The target was a bacterial YCII-related domain-containing protein.

Target sequence: MPKYIAIGYGDQAGYDRTPQNIREAAHHHDASLKQRGVMMGIAETPIQVRNPNGSGVLTQTGPYLSSDLPIAGFSIMEAKDINEAIEFASKSPCAVAHGVIEIWPLKEQ

Starting antibody Fv, with heavy (HC) and light (LC) chains each numbered sequentially: VH: EVKLVESGGGLVQPGGSLSLSCAASGFTFSEFKMTWVRQPPGKALEWLALIESKYDGETTEYSASVKGRFTISRDNSQSILYLQMNALRAEDSATYYCTRTYVYRSFLAYWGQGTTLTVSS VL: DIQMTQSPASLSVSVGETVTITCRATKNVIGNLAWYQQKQGRSPQLLVYAANKLKDGVPSRFSGSGSGTQFSLRINSLQSEDFGNYYCQHYFNPPGTFGGGTKLEIK

The two are predicted to dock like this:
Amino acid sequence: MPKYIAIGYGDQAGYDRTPQNIREAAHHHDASLKQRGVMMGIAETPIQVRNPNGSGVLTQTGPYLSSDLPIAGFSIMEAKDINEAIEFASKSPCAVAHGVIEIWPLKEQ
Amino acid sequence: EVKLVESGGGLVQPGGSLSLSCAASGFTFSEFKMTWVRQPPGKALEWLALIESKYDGETTEYSASVKGRFTISRDNSQSILYLQMNALRAEDSATYYCTRTYVYRSFLAYWGQGTTLTVSS
Amino acid sequence: DIQMTQSPASLSVSVGETVTITCRATKNVIGNLAWYQQKQGRSPQLLVYAANKLKDGVPSRFSGSGSGTQFSLRINSLQSEDFGNYYCQHYFNPPGTFGGGTKLEIK
């Protein structure tokens, strides 16, 4: 079954503007996905890594991709196609709480 | 407005037990990870324990100094965080703070006023 | 467990001076570091998160810097309300340990 990377972006301001019943439905959605074995978690401050030609490791704190909202978290999900992946993502906390979900399809072998 | 109010502190003999409460208001309590932090008189802050949100399974973590003696728990219907403290020692004398993170974050954004425990004979 | 070493333990300075407080972690925490201010008789309050991001409402005379294992909090042009205790904390993984604190005193 095809796999997708979902990256969430959000902040407290967007969360607070979101009605409680909408937030609760999104949390139940994520909880049900976790029970089915979907890997998901909160993402804190990342580190960039470079090692050109294998000749030495260089690091830089912070995300490589820029965005207006900070990264909140990620998941790796299975869906039959991109339309189903969009449907799953649309119910997540970041999608409904004035944030963004970014979906990246994983290429099959 | 996020508000956290600790209570239940007092004077206890060594070996005794005490339960602290933290009443939460101004936010949906069940959606947030909660943390207890303490501060002995004139000393540094000490991280004690956390309990995850309802939706993250309410799993717990403890510092080595209190593991096995203290139990963190939550009542999501009443919006109350608890800390059950058993086998109390003089070094447990401190002001105890209830804390909450921002959403999607792990740093401690909101703090209660604290409640003071004194353990002495 | 990751330990935090904070220095200096205390400073005696005048209003208008600039100070720097340092914090060192025993393991790499990347940028997962917060700074808290605690005025006498009060609860701690968040100042800085992600090593260098100010909480909304914190004056711009405060700045955080560093990554990995070395971090600093800088306070430019101290004001009378800035005196008190300052703590660093990592939040890389539980336990999220605190530094030993820095007491900032007038004169």

All structures and binding outcomes here were predicted by computer, and none was measured experimentally.

## Step 1: HC Arg105

Lysine in place of HC Arg105, in CDR-H3, was predicted to weaken binding relative to the starting antibody, which remained the template (the best design so far). Like arginine, lysine hydrogen-bonded to the backbone of target Ala43 and Ile71. Neighboring loop residues shifted their packing, but the contacts did not clearly explain the loss.

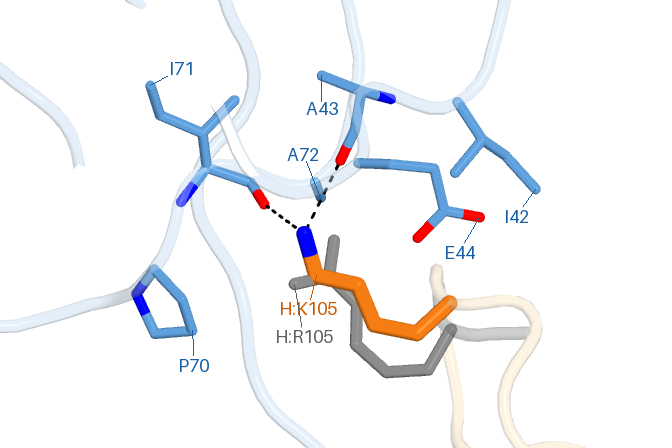
Lysine (orange) in place of HC Arg105 (gray), with target residues including Ala43 and Ile71 in blue. Dashes in these pictures mark polar contacts in a single prediction; the text goes by what most predictions agree on, which may be fewer bonds.

## Step 2: HC Tyr55

Arginine in place of HC Tyr55, in CDR-H2, was predicted to be highly damaging. The tyrosine had rested against target His27 and His28 on a helix. The mutant could not be placed reliably, so a need for an aromatic ring there was only an inference.

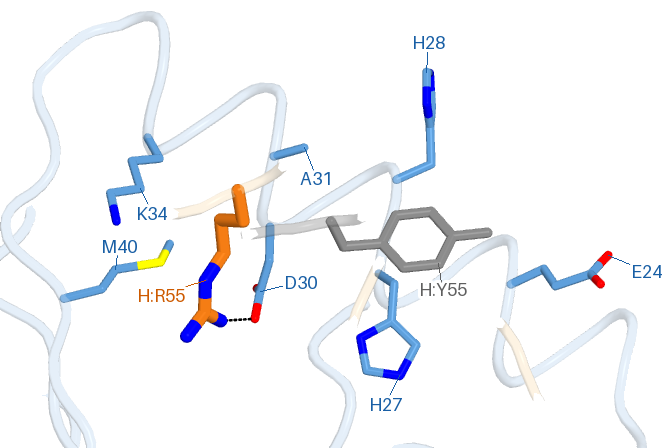
Arginine in place of HC Tyr55, with target His27, His28 and Lys34.

## Step 3: HC Phe32 and Tyr104

Tyrosine in place of HC Phe32 (CDR-H1), together with tryptophan in place of HC Tyr104 (CDR-H3), was predicted to stabilize the complex. With its added hydroxyl, HC Tyr32 traded packing against target Tyr15 for a hydrogen bond to target Gln12. The tryptophan kept the old contacts with target Gly10, Asp11, Ala72 and Cys94, and its larger ring system also reached Tyr15 and Pro93. Either mutation might have supplied the gain, and both entered the template.

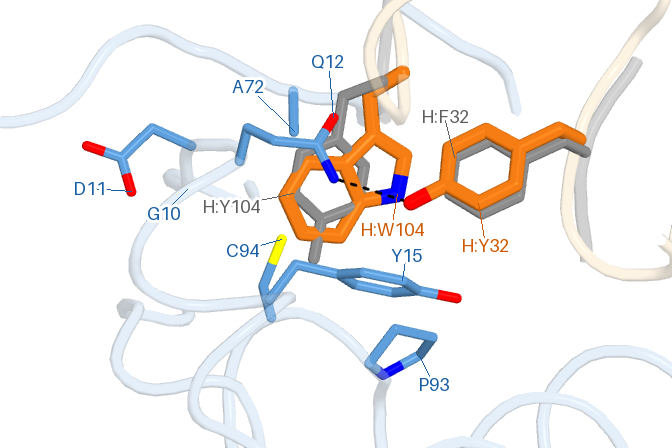
Tyrosine in place of HC Phe32 and tryptophan in place of HC Tyr104, with target Gln12, Tyr15 and Pro93.

## Step 4: LC Asn32

With tyrosine in place of LC Asn32, in CDR-L1, the antibody was expected to be a weaker binder. The template's asparagine only grazed target Glu44 and Thr45, whereas tyrosine packed against both and hydrogen-bonded to the Thr45 backbone. However, framework residue LC Ser67 lost its hydrogen bond to target Thr61, suggesting that the bulky ring was accommodated at a cost nearby.

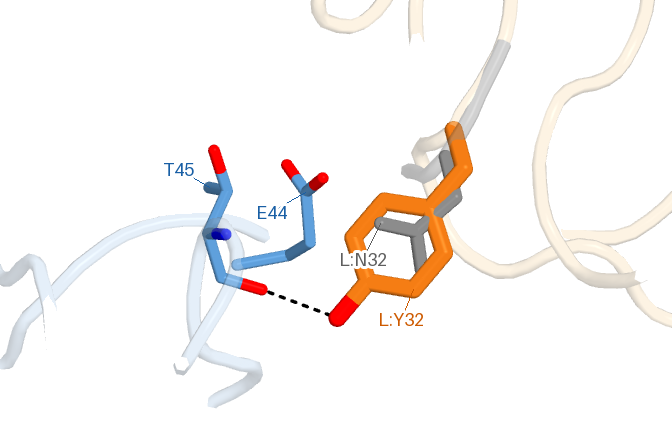
Tyrosine in place of LC Asn32, with target Glu44 and Thr45.

## Step 5: HC Arg105 and LC Ile30

Combining lysine in place of HC Arg105 with phenylalanine in place of LC Ile30 (CDR-L1) was predicted to destabilize the complex. Lysine held the backbone of target Ile71 but released Ala43. Phenylalanine lay against target Ile47 as isoleucine had, while the hydrogen bond from LC Ser67 to target Thr61 disappeared. Since lysine alone had already fared poorly, the effect of phenylalanine remained unclear.

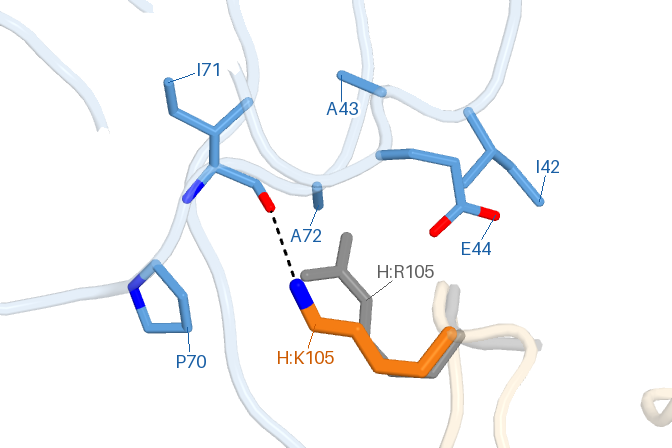
Lysine in place of HC Arg105, with target Ala43, Glu44 and Ile71.

## Step 6: LC Asn32

Aspartate in place of LC Asn32 was predicted to strengthen binding. Where asparagine had made only glancing contact, aspartate hydrogen-bonded to the backbone and side chain of target Thr45, and LC Ile30 gained packing against that threonine. A carboxylate is a good acceptor for backbone amides and hydroxyls, which apparently outweighed the nearby negative charge of target Glu44. This mutation joined the template.

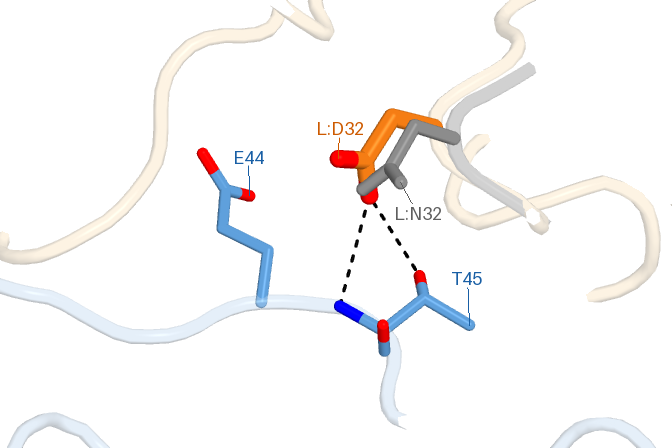
Aspartate in place of LC Asn32, with target Glu44 and Thr45.

## Step 7: LC Gly31

Aspartate in place of LC Gly31, in CDR-L1, was predicted to weaken binding sharply. Glycine had scarcely reached target Thr45, while aspartate hydrogen-bonded to it and pressed against it and target Thr61. Meanwhile, HC Trp104 lost contact with target Ile42, and backbone hydrogen bonds broke between HC Arg105 and target Ala43 and between HC Ser106 and target Glu44. The added side chain may have nudged the target away from CDR-H3.

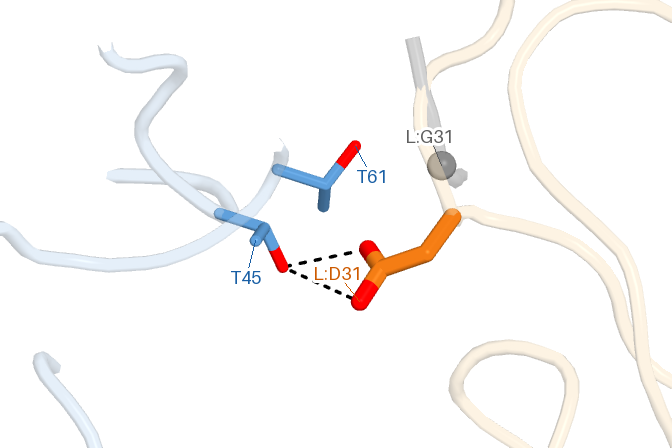
Aspartate in place of LC Gly31, with target Thr45 and Thr61.

## Step 8: HC Tyr32 and LC Ile30

A design with leucine in place of HC Tyr32 and glutamate in place of LC Ile30 was expected to be a much weaker binder. Leucine could not keep the hydrogen bond to target Gln12, and charged glutamate gave up most of isoleucine's packing against target Thr45 and Ile47. New contacts elsewhere, including a hydrogen bond from HC Arg100 to target Gln12, evidently did not compensate. Neither mutation was tested alone.

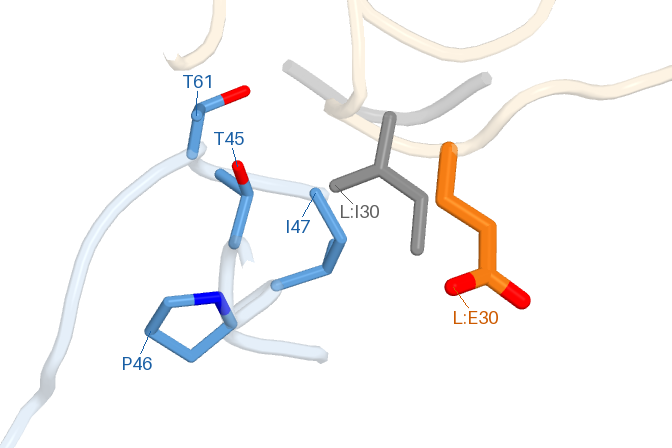
Glutamate in place of LC Ile30, with target Thr45 and Ile47.

## Step 9: LC Tyr91

Isoleucine in place of LC Tyr91, in CDR-L3, was predicted to be damaging. Both side chains packed against target Glu44, but HC Trp104 lost touch with target Ile42. A branched side chain may have fitted less well than a flat ring.

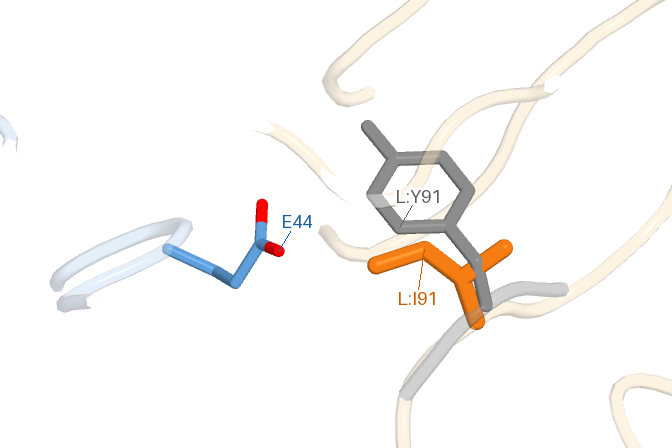
Isoleucine in place of LC Tyr91, with target Glu44.

## Step 10: HC Tyr102 and LC Tyr91

Serine in place of HC Tyr102 (CDR-H3), paired with histidine in place of LC Tyr91, was predicted to destabilize the complex severely. Serine, like the tyrosine before it, only brushed target Gln12. Histidine retained little of the packing against target Glu44, and HC Trp104 again lost target Ile42. The contacts pointed toward the smaller LC ring, although the pairing prevented a firm attribution.

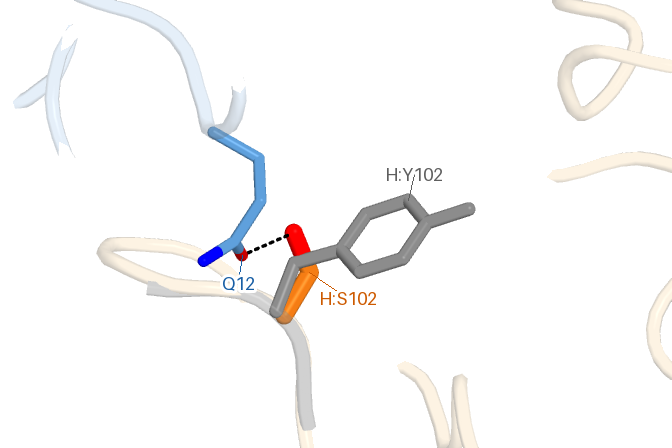
Serine in place of HC Tyr102, with target Gln12.

## Step 11: LC Tyr91

Threonine in place of LC Tyr91 was predicted to weaken binding. Tyrosine had leaned on target Glu44, but threonine made no lasting contact with the target, probably because it was too short.

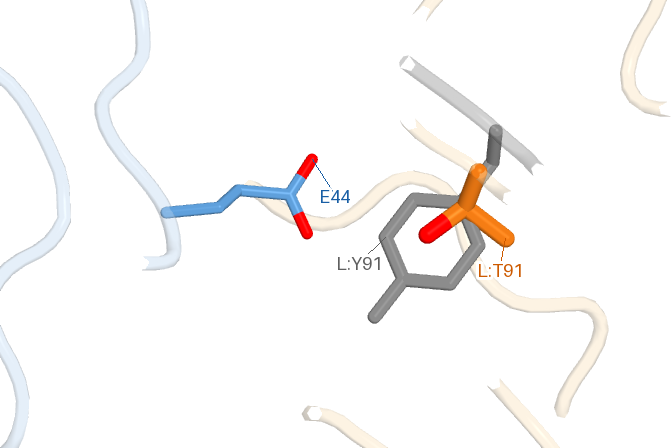
Threonine in place of LC Tyr91, with target Glu44.

## Step 12: HC Val103

Isoleucine in place of HC Val103, in CDR-H3, was predicted to be tolerated, with essentially no change. It preserved valine's backbone hydrogen bond to target Gln12 and its packing against target Gln12 and Tyr15. The extra carbon found no new partner, and the template kept valine.

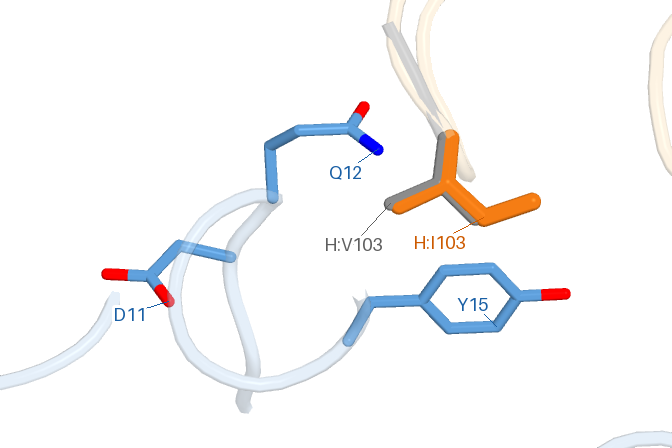
Isoleucine in place of HC Val103, with target Gln12 and Tyr15.

## Step 13: HC Val103

With glutamate in place of HC Val103, the antibody was expected to be a far weaker binder. No dependable structure emerged, leaving the new contacts unknown. A charge plausibly suited valine's niche against target Gln12 and Tyr15 poorly, especially with target Asp11 nearby.

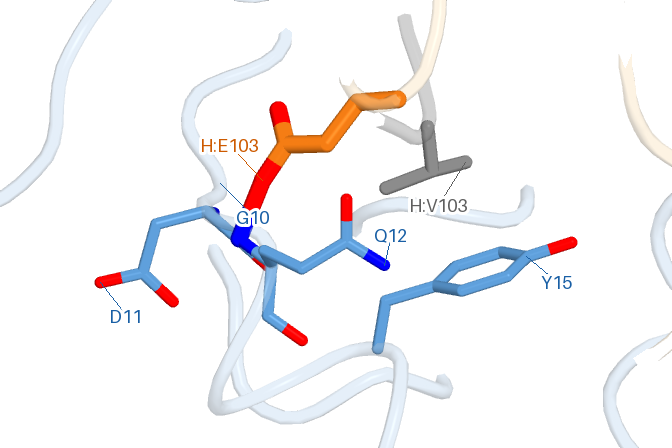
Glutamate in place of HC Val103, with target Asp11, Gln12 and Tyr15.

## Step 14: HC Thr28 and Arg100

Together, isoleucine in place of HC Thr28 (CDR-H1) and serine in place of HC Arg100 (CDR-H3) were predicted to be damaging. Isoleucine still met target Gln20 but, lacking a hydroxyl, lost the hydrogen bond to target Arg23. Serine gave up arginine's faint contact with target Gln12. Either mutation could have been responsible.

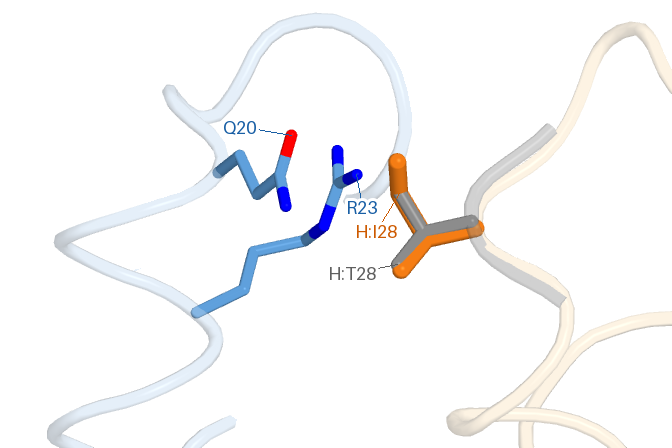
Isoleucine in place of HC Thr28, with target Gln20 and Arg23.

## Step 15: HC Tyr102

Leucine in place of HC Tyr102 left predicted binding about the same. Leucine settled against target Gln12, which tyrosine had only skimmed, while HC Trp104 lost target Ile42. These changes may have offset each other, and the mutation was not retained.

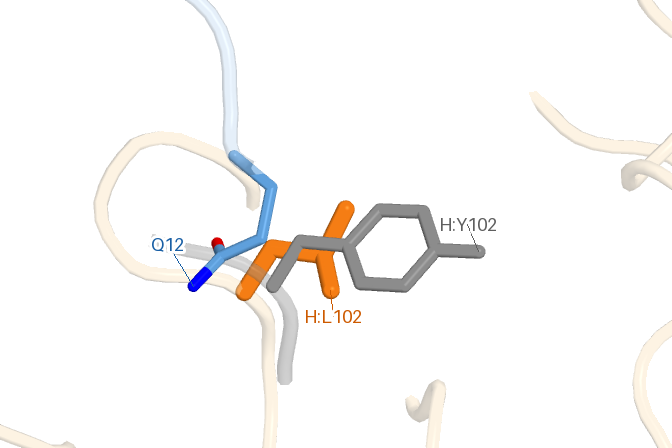
Leucine in place of HC Tyr102, with target Gln12.

## Step 16: LC Asp32

Glycine in place of LC Asp32 was predicted to destabilize the complex. The hydrogen bonds to target Thr45 vanished, as did the packing of LC Ile30 against that residue and of HC Glu31 against target His27. Removing the negative charge beside target Glu44 apparently did not repay these losses.

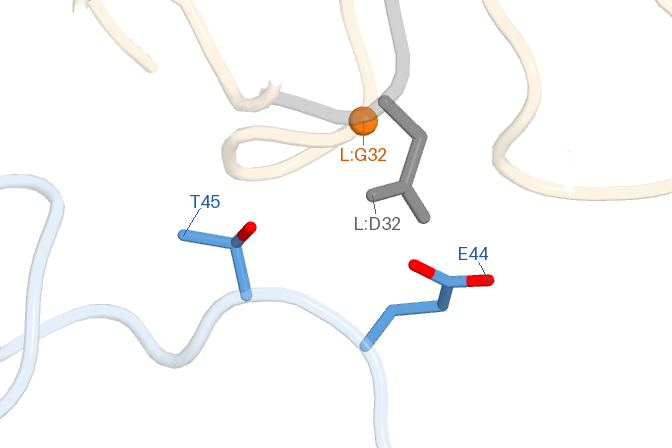
Glycine in place of LC Asp32, with target Glu44 and Thr45.

## The final design

The best design came from step 6 and was expected to be a much stronger binder than the starting antibody, with a confidently modelled interface. It carried tyrosine in place of HC Phe32, tryptophan in place of HC Tyr104 and aspartate in place of LC Asn32.

Final sequence: VH: EVKLVESGGGLVQPGGSLSLSCAASGFTFSEYKMTWVRQPPGKALEWLALIESKYDGETTEYSASVKGRFTISRDNSQSILYLQMNALRAEDSATYYCTRTYVWRSFLAYWGQGTTLTVSS VL: DIQMTQSPASLSVSVGETVTITCRATKNVIGDLAWYQQKQGRSPQLLVYAANKLKDGVPSRFSGSGSGTQFSLRINSLQSEDFGNYYCQHYFNPPGTFGGGTKLEIK

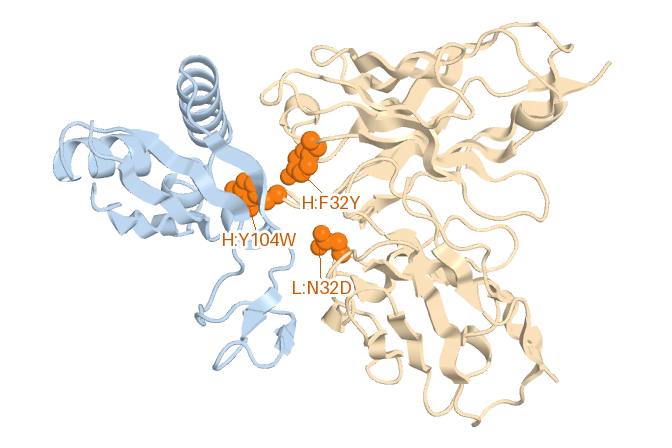
The final complex, with the target pale blue, the antibody pale orange and the mutated side chains as orange spheres.

## What the predictions favored

On the HC, the predictions favored a large aromatic at 104, spread across target Tyr15, Ala72, Pro93 and their neighbors, together with a tyrosine at 32 hydrogen-bonding to target Gln12. They also preferred a branched hydrophobic residue at HC 103, arginine over lysine at HC 105, and tyrosine at HC 55. Salt bridges from HC Glu31 to target Arg23 and from HC Asp56 to target Lys34 persisted, although neither position was varied.

On the LC, they favored aspartate at 32 to accept hydrogen bonds from target Thr45, tyrosine at 91 against target Glu44, and glycine at 31. Isoleucine at LC 30 seemed to suit target Ile47, but was only mutated in pairs.

The predictions argued against arginine at HC 55, acidic residues at HC 103 or LC 31, smaller side chains at LC 91, and tyrosine or glycine at LC 32. They also cautioned against gaining local contacts at the expense of hydrogen bonds elsewhere in the interface.